Engineer: The starting design is an 88-residue helical minibinder against sialic acid O-acetyltransferase from Erysipelotrichaceae.

Target: MKLLIIGCGGHGRCCLEIAEAMNQYDEIAFLDDGHINEMIQGRKVIGKINDIDKYMQDFDEVFIAIGNNHFRKELIKKVESQNYKLATLIHPDSRTSKHSYIDKGTVIFPYACIESNARIGKGCIICSNTVINHDATVQDDCLIYSNSTIRAEAVIEEETRIGSNCCISFRGHVLKQSDIKDGEVV

Starting binder: SLDEIPDEEDRQIARRAMQKAITLGNRNPPLRGDARQLLENVKRGASVESLLESAVEILEKIIASGADNSEDTRETLRNGQALLARIR

Folding the sequences together gives this model.
């Protein structure tokens, strides 16, 4: 399969490594507004982000590797409005329950743990060592930084950013577009 | 609705007050009903004034009861009270 990754910054390079570890893509290229025609970790930046409509026709799947939740959401909407496929990137060293649901456009980093009946929406970023306990819901376009715990039956509303080393309490509810700082217990 | 507040910093103050009230209220059985009602009113898009009033009242009761008297909670309450005074 051919994968087009949008963004070649630090997050984009991590997503490239995850996609490579999945061992299902035989061609990978970047779009980014910088580094055009450069090789980033062995993959070419072939054009600008605004040209996504032009380039994605040559690819089987697109992945939006943008850290800003709203910008990522808008690009996902653009890709879906044209009926192109969003990749779901799940690192093989993550532990994801076969009874969980992980929607398209989401990336799961190594050593993340997604438990039974957890639901992860579209376009989420679940960083390393983060645990999503059973029956928890992470709505669309969230970013959950490393080593955080979303306890059972918690709900994380869309476009929320949760910092590193956080704990969202059992049945906790995080309002949309929240910015939970590192180390917080909610 | 938080969209009623044009300033982003003030929206963050309101959001933090409401989030803290919901979180701590759910952990405090006498206030759990109030916390649930606040969450439902946020979802329904109630006026930001009424939402912030409810959040402030819950935080005041949390602090008064001694359930949470951390500096973070007191600062959240003070910022919410100041914002409420500005939008009334």
């Amino acid at each position: 399969m051919k994968l087009l990754i949008i963004g070649c910054g630090g997050h984009g390079r991590c997503c490239l490594e995850i996609a490579e570890a999945m061992n299902q893509y035989d061609e990978i290229a970047f779009l980014d507004d910088g580094h055009i025609n450069e090789m980033i970790q062995g993959r070419k930046v072939i054009g600008k982000i605004n040209d996504i409509d032009k380039y994605m026709q040559d690819f089987d799947e697109v992945f939006i590797a943008i850290g800003n939740n709203h910008f990522r959401k808008e690009l996902i909407k653009k890709v879906e409005s044209q009926n192109y496929k969003l990749a779901t990137l799940i690192h093989p060293d993550s532990r994801t329950s076969k009874h969980s649901y992980i929607d398209k456009g989401t990336v799961i980093f190594p050593y993340a743990c997604i438990e039974s009946n957890a639901r992860i929406g579209k376009g989420c970023i679940i960083c390393s060592n983060t645990v999503i306990n059973h029956d928890a819901t992470v709505q669309d376009d969230c970013l959950i930084y490393s080593n955080s715990t979303i306890r059972a039956e918690a709900v994380i509303e869309e476009e929320t950013r949760i910092g590193s080393n956080c704990c969202i309490s059992f049945r906790g509810h995080v309002l949309k577009q929240s910015d939970i700082k590192d180390g917080e217990v909610v | 609705s938080l969209d009623e507040i044009p300033d982003e910093e003030d929206r963050q103050i309101a959001r933090r007050a409401m989030q803290k009230a919901i979180t701590l209220g759910n952990r405090n059985p006498p206030l759990r009903g109030d916390a649930r009602q606040l969450l439902e009113n946020v979802k329904r898009g109630a006026s930001v004034e009424s939402l912030l009033e409810s959040a402030v009242e819950i935080l005041e009761k949390i602090i008064a009861s001694g359930a949470d008297n951390s500096e973070d909670t007191r600062e959240t309450l003070r910022n919410g009270q100041a914002l409420l005074a500005r939008i009334r």

How does it sit?

Analyst: It lies against loops near the target's C-terminus; every residue numbered above 88 is the target's. On binder helix 1, Arg15 hydrogen-bonds to the backbone of Lys176, and Gln19 to that of His173 and Leu175. Ile22 rests on Leu175 and Thr23 on Val186, while Arg27 bonds to Ser169 and the Val186 backbone. From helix 2, Leu39 meets His173. Structures and outcomes here are all computed, with each verdict set by a prediction model's interface score rather than an experiment.

Engineer: The first round is Lys43Tyr/Ile87Val. What happens?

Analyst: Lys43, on helix 2, grazes target Glu157 and His173; Ile87, on helix 4, has no stable contact. The variant is inferior to the start by the score. It cannot be placed reliably on the target, so contacts offer no explanation.

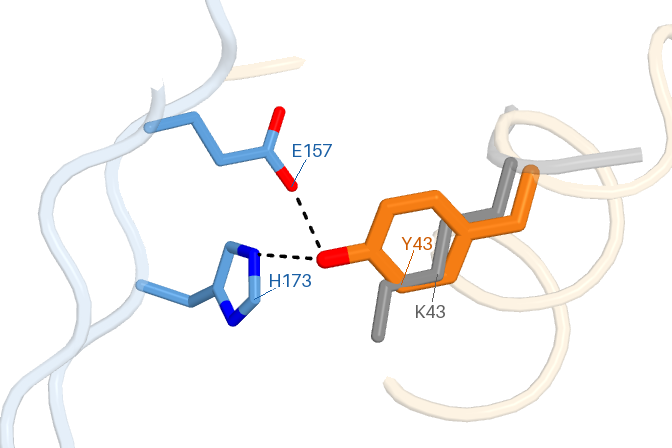
Lys43Tyr beside target Glu157 and His173, with the old side chain gray, the new one orange and target residues blue. In every panel, a dashed line is a polar contact in that particular model; a bond that most other predictions lack is treated as absent in the text.

Engineer: What about Arg15Tyr?

Analyst: Besides bonding to target Lys176, Arg15 lies along Gln177 and Ser178. By the score, tyrosine is far inferior, and no dependable pose emerges. A rigid ring probably cannot reproduce arginine's flexible reach to the backbone.

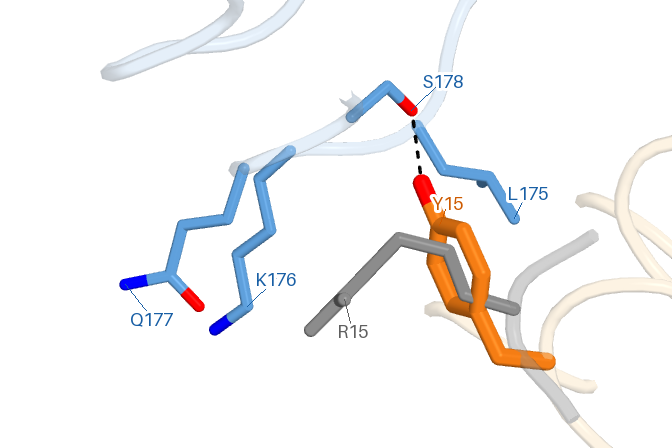
Arg15Tyr with target Leu175, Lys176, Gln177 and Ser178.

Engineer: And Lys20Gln/Lys43Tyr?

Analyst: Lys20, on helix 1, has no consistent partner, and Lys43 only brushes target Glu157 and His173. This pair scores as inferior. Its placement is uncertain, and neither change can be blamed individually.

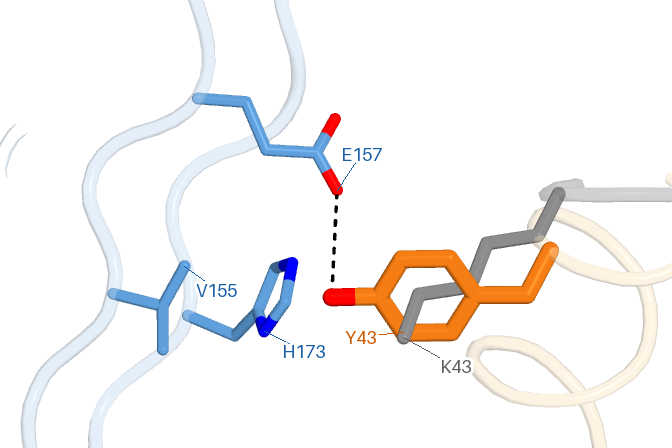
Lys43Tyr near target Val155, Glu157 and His173.

Engineer: How does Arg15Tyr/Lys43His fare?

Analyst: It replaces the arginine bonded to target Lys176 and the lysine near Glu157. The result is inferior, so the start remains the incumbent. The pose is again unresolved, plausibly because arginine's backbone bond is missing.

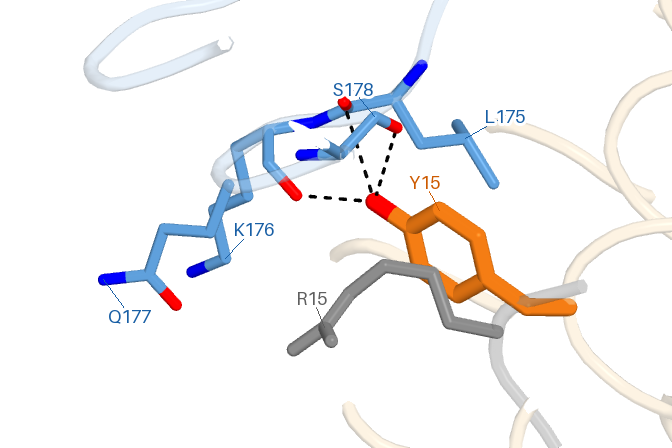
Arg15Tyr alongside the target stretch from Leu175 to Ser178.

Engineer: What does Met18Leu/Gln19Gly/Lys43Tyr do?

Analyst: Met18, on helix 1, skims target Leu175. Gln19 makes its backbone bonds and leans on Val174, Leu175 and Val186, while Lys43 grazes Glu157 and His173. The combination is far superior by the score and becomes the incumbent.

Leu18 now sits against Leu175, Gly19 keeps only faint contact, and Tyr43 rests on Glu157 and hydrogen-bonds to it. Binder Gln12 engages Ser178 and Asp179, although Ile22 leaves Leu175, and Thr23 and Arg27 lose their hold on Val186. Removing glutamine's bulk may let helix 1 settle differently. No change is isolated, though, and Tyr43 also appears in inferior variants.

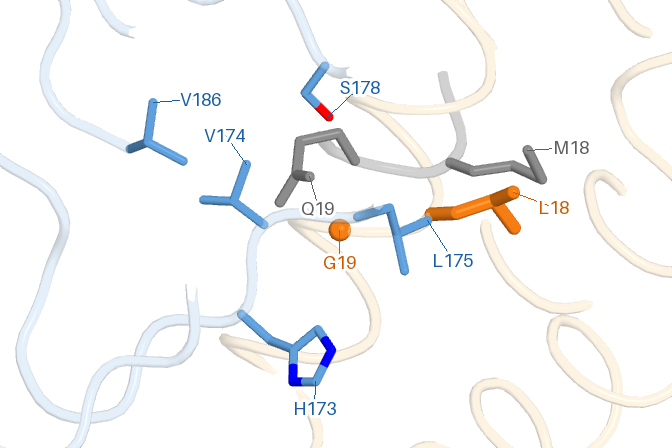
Gln19Gly and Met18Leu among target His173, Val174, Leu175, Ser178 and Val186.

Engineer: On that background, what about Lys20Arg/Val42Ile?

Analyst: Lys20 lightly touches target Val185 and Val186, as Val42 on helix 2 does Leu175. The score rates the pair inferior. Arg20 stays peripheral, Ile42 presses against Leu175, and binder Asp72 is no longer close to the similarly charged Glu184. Those shifts look harmless or helpful and don't explain the decline.

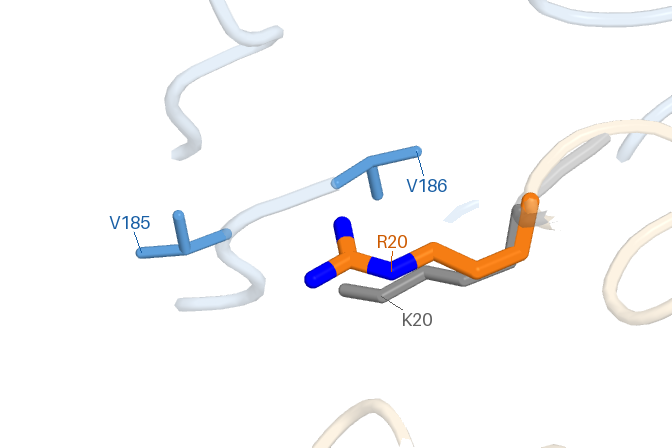
Lys20Arg next to target Val185 and Val186.

Engineer: How about Gln12Arg/Tyr43Asn?

Analyst: Gln12, on helix 1, bonds to the backbone of target Gln177 and Asp179, and Tyr43 bonds to Glu157. Replacing both is far inferior, with no trustworthy pose. Arginine may fit glutamine's site poorly, and asparagine may be too short to reach Glu157.

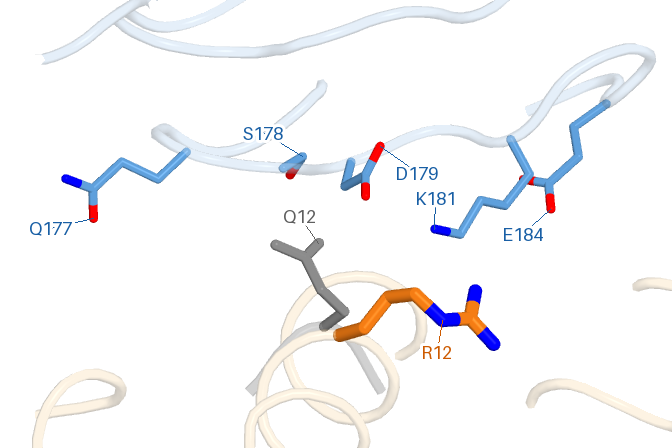
Gln12Arg with target Gln177, Ser178, Asp179, Lys181 and Glu184.

Engineer: What comes of Ile62Ala/Thr73Val?

Analyst: Neither Ile62 on helix 3 nor Thr73 on helix 4 holds contact with the target. This variant is superior by the score, and both changes carry forward. The new residues also stay off the interface, so the effect is presumably indirect, perhaps through helix packing. Binder Asn26 gains a bond to the Arg171 backbone, Arg15 meets Ser178, and Asp72 parts from Glu184. Less favorably, Arg27 loses a bond to the Phe170 backbone and Arg32 nears the positive Arg171.

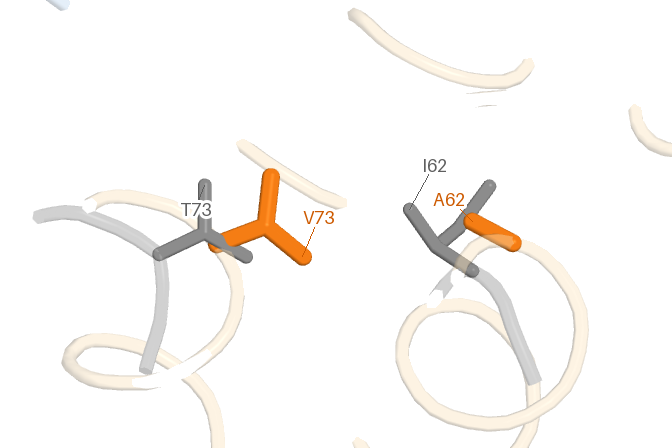
Ile62Ala and Thr73Val, with no target residue near enough to draw.

Engineer: And Lys20Glu/Asn26Gln/Leu39Ala?

Analyst: Lys20 brushes target Val186, Asn26 on helix 1 bonds to Arg171, and Leu39 lies against His173. The outcome is far inferior to the incumbent, and the model finds no convincing placement. A longer amide could misalign the backbone bond and alanine could uncover His173, but the charge reversal may matter too.

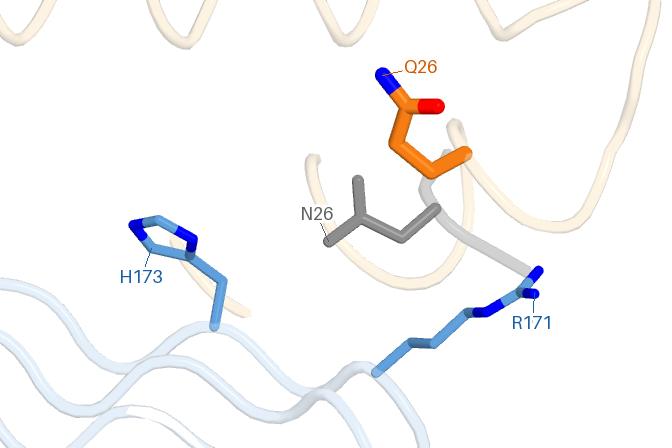
Asn26Gln near target Arg171 and His173, with the variant laid onto the earlier design's pose.

Engineer: What happens with Asp72Leu?

Analyst: Asp72, on helix 4, just reaches target Val185. Leucine proves superior by the score and joins the incumbent. It nestles against Val185 and Val186, whose nonpolar side chains likely suit it better than a carboxylate. Binder Arg27 also gains contact with Phe170, while approaching the positive Arg151.

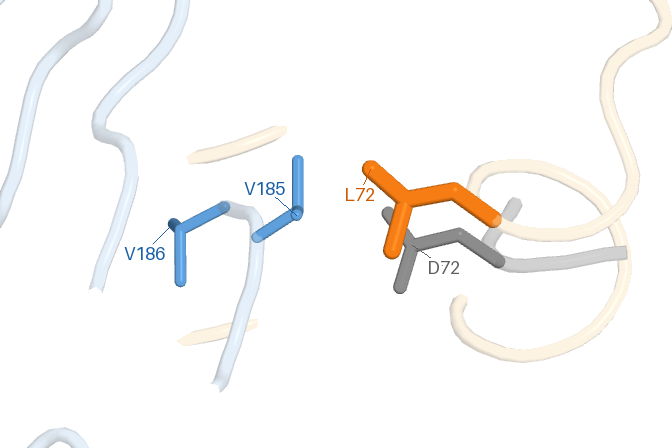
Asp72Leu beside target Val185 and Val186.

Engineer: How does Gln12Asp compare?

Analyst: Gln12 lies along target Ser178 and Asp179, bonding to the backbone of Gln177 and Asp179. Aspartate is inferior by the score. It scarcely reaches Asp179, and binder Arg16 loses contact with Val186. The likely problem is a shorter side chain that cannot donate hydrogen bonds and shares Asp179's charge.

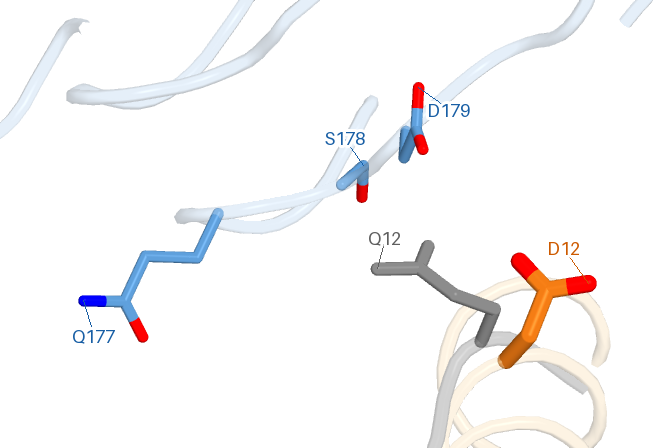
Gln12Asp with target Gln177, Ser178 and Asp179.

Engineer: What about Leu18Ala/Lys20Val/Arg27Tyr?

Analyst: Leu18 sits against target Leu175, Lys20 skims Ser169 and Val186, and Arg27 lies on Phe170 and Arg171, near Arg151. This round comes out far inferior. Ala18 and Tyr27 keep only glancing contacts, and Val20 has no steady one. Binder Val42 picks up Leu175, but Arg15 loses Ser178. Lost packing probably outweighs any relief of charge repulsion.

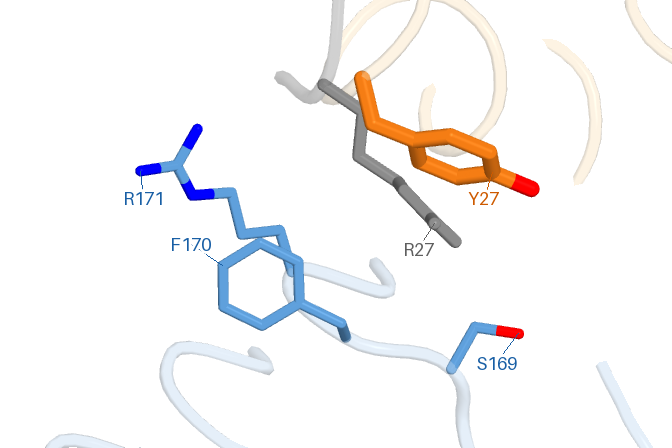
Arg27Tyr near target Ser169, Phe170 and Arg171.

Engineer: What does Asn26Phe give?

Analyst: Asn26 hydrogen-bonds to the backbone of target Arg171. By the score, the replacement is far inferior. Phe26 finds no lasting contact, and binder Arg27 comes off Phe170. The ring cannot make the amide's bond, which likely accounts for the drop.

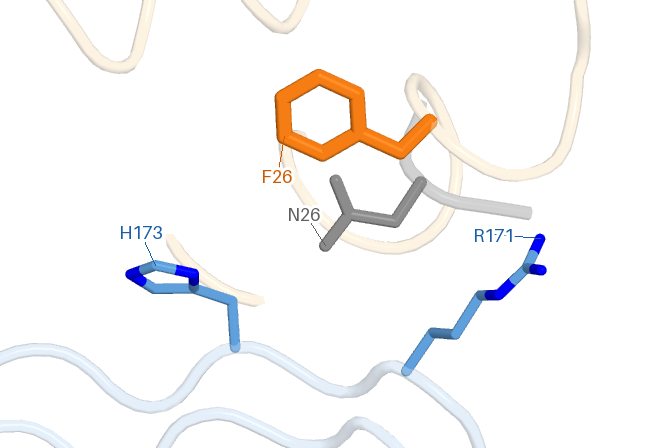
Asn26Phe beside target Arg171 and His173.

Engineer: And Asn26Tyr?

Analyst: It replaces the same amide bonded to target Arg171, and it too is far inferior. Tyr26 has no stable partner, while binder Arg27 trades packing against Phe170 for a bond to its backbone. A hydroxyl apparently cannot substitute from the end of a long ring.

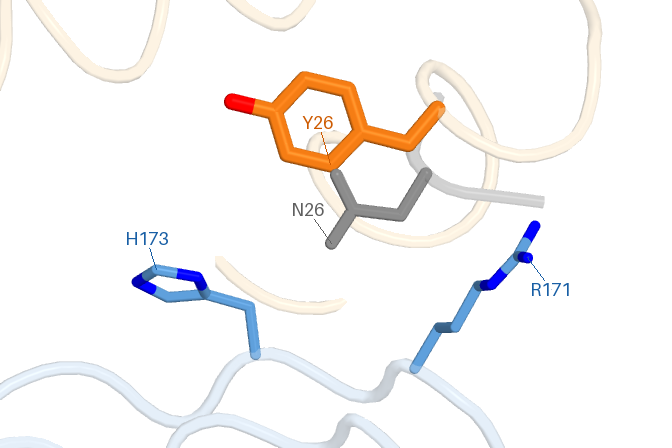
Asn26Tyr beside target Arg171 and His173.

Engineer: How does Lys20Tyr/Asn26Glu/Tyr43Asn fare?

Analyst: Lys20 grazes target Ser169 and Val186, Asn26 bonds to Arg171, and Tyr43 to Glu157. The score places this variant far inferior to the incumbent. Tyr20 settles on Val186 and Val42 on Leu175, but Glu26 and Asn43 disengage. Arg16 also leaves Val186, and Arg27 moves from Phe170 and Arg151. The added packing seemingly cannot repay the lost hydrogen bonds.

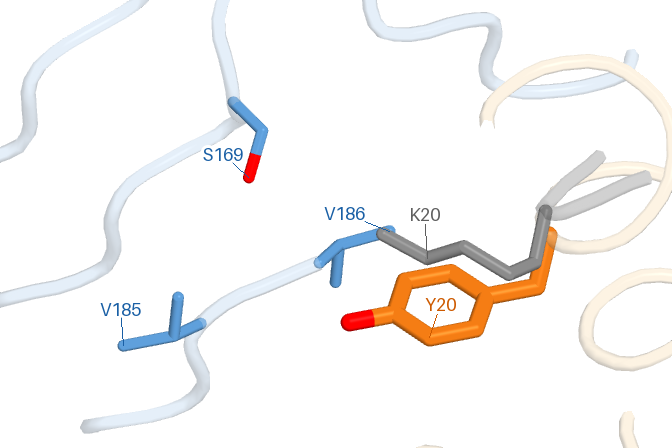
Lys20Tyr with target Ser169, Val185 and Val186.

Engineer: Which design is best overall?

Analyst: The one carrying Met18Leu/Gln19Gly/Lys43Tyr/Ile62Ala/Asp72Leu/Thr73Val. It is far superior to the start by the score, and its interface is predicted with confidence.

Final binder: SLDEIPDEEDRQIARRALGKAITLGNRNPPLRGDARQLLENVYRGASVESLLESAVEILEKAIASGADNSELVRETLRNGQALLARIR

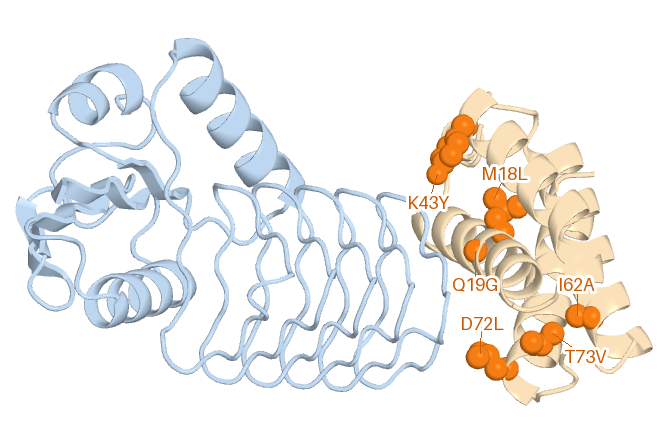
The whole final complex, with the target pale blue, the binder pale orange and side chains that differ from the start as orange spheres.

Engineer: What does this target want from a binder?

Analyst: The predictions favor a helix whose polar side chains hydrogen-bond to the target's loop backbone: Gln12 to Gln177 and Asp179, Arg15 to Lys176 and Gln177, Thr23 to His173, and Asn26 to Arg171. Single changes support keeping Gln12, Arg15 and Asn26. The target's acidic side chains have partners too, with Arg16 forming a salt bridge to Glu184 and Tyr43 bonding to Glu157.

They also favor nonpolar cover: Leu18 on target Leu175, Ile22 and Leu39 on His173, and Leu72 on Val185 and Val186. Only Leu72's benefit is isolated; Leu18, Gly19 and Tyr43 are supported as a group, as are Ala62 and Val73. Arg27 adds packing against Phe170 and Arg171 despite nearby positive charge.

The predictions disfavor aromatic rings at binder positions 15 and 26, and aspartate at 12 or 72. Shortening Leu18, Leu39 or Tyr43 also looks costly, though that evidence comes only from combined changes.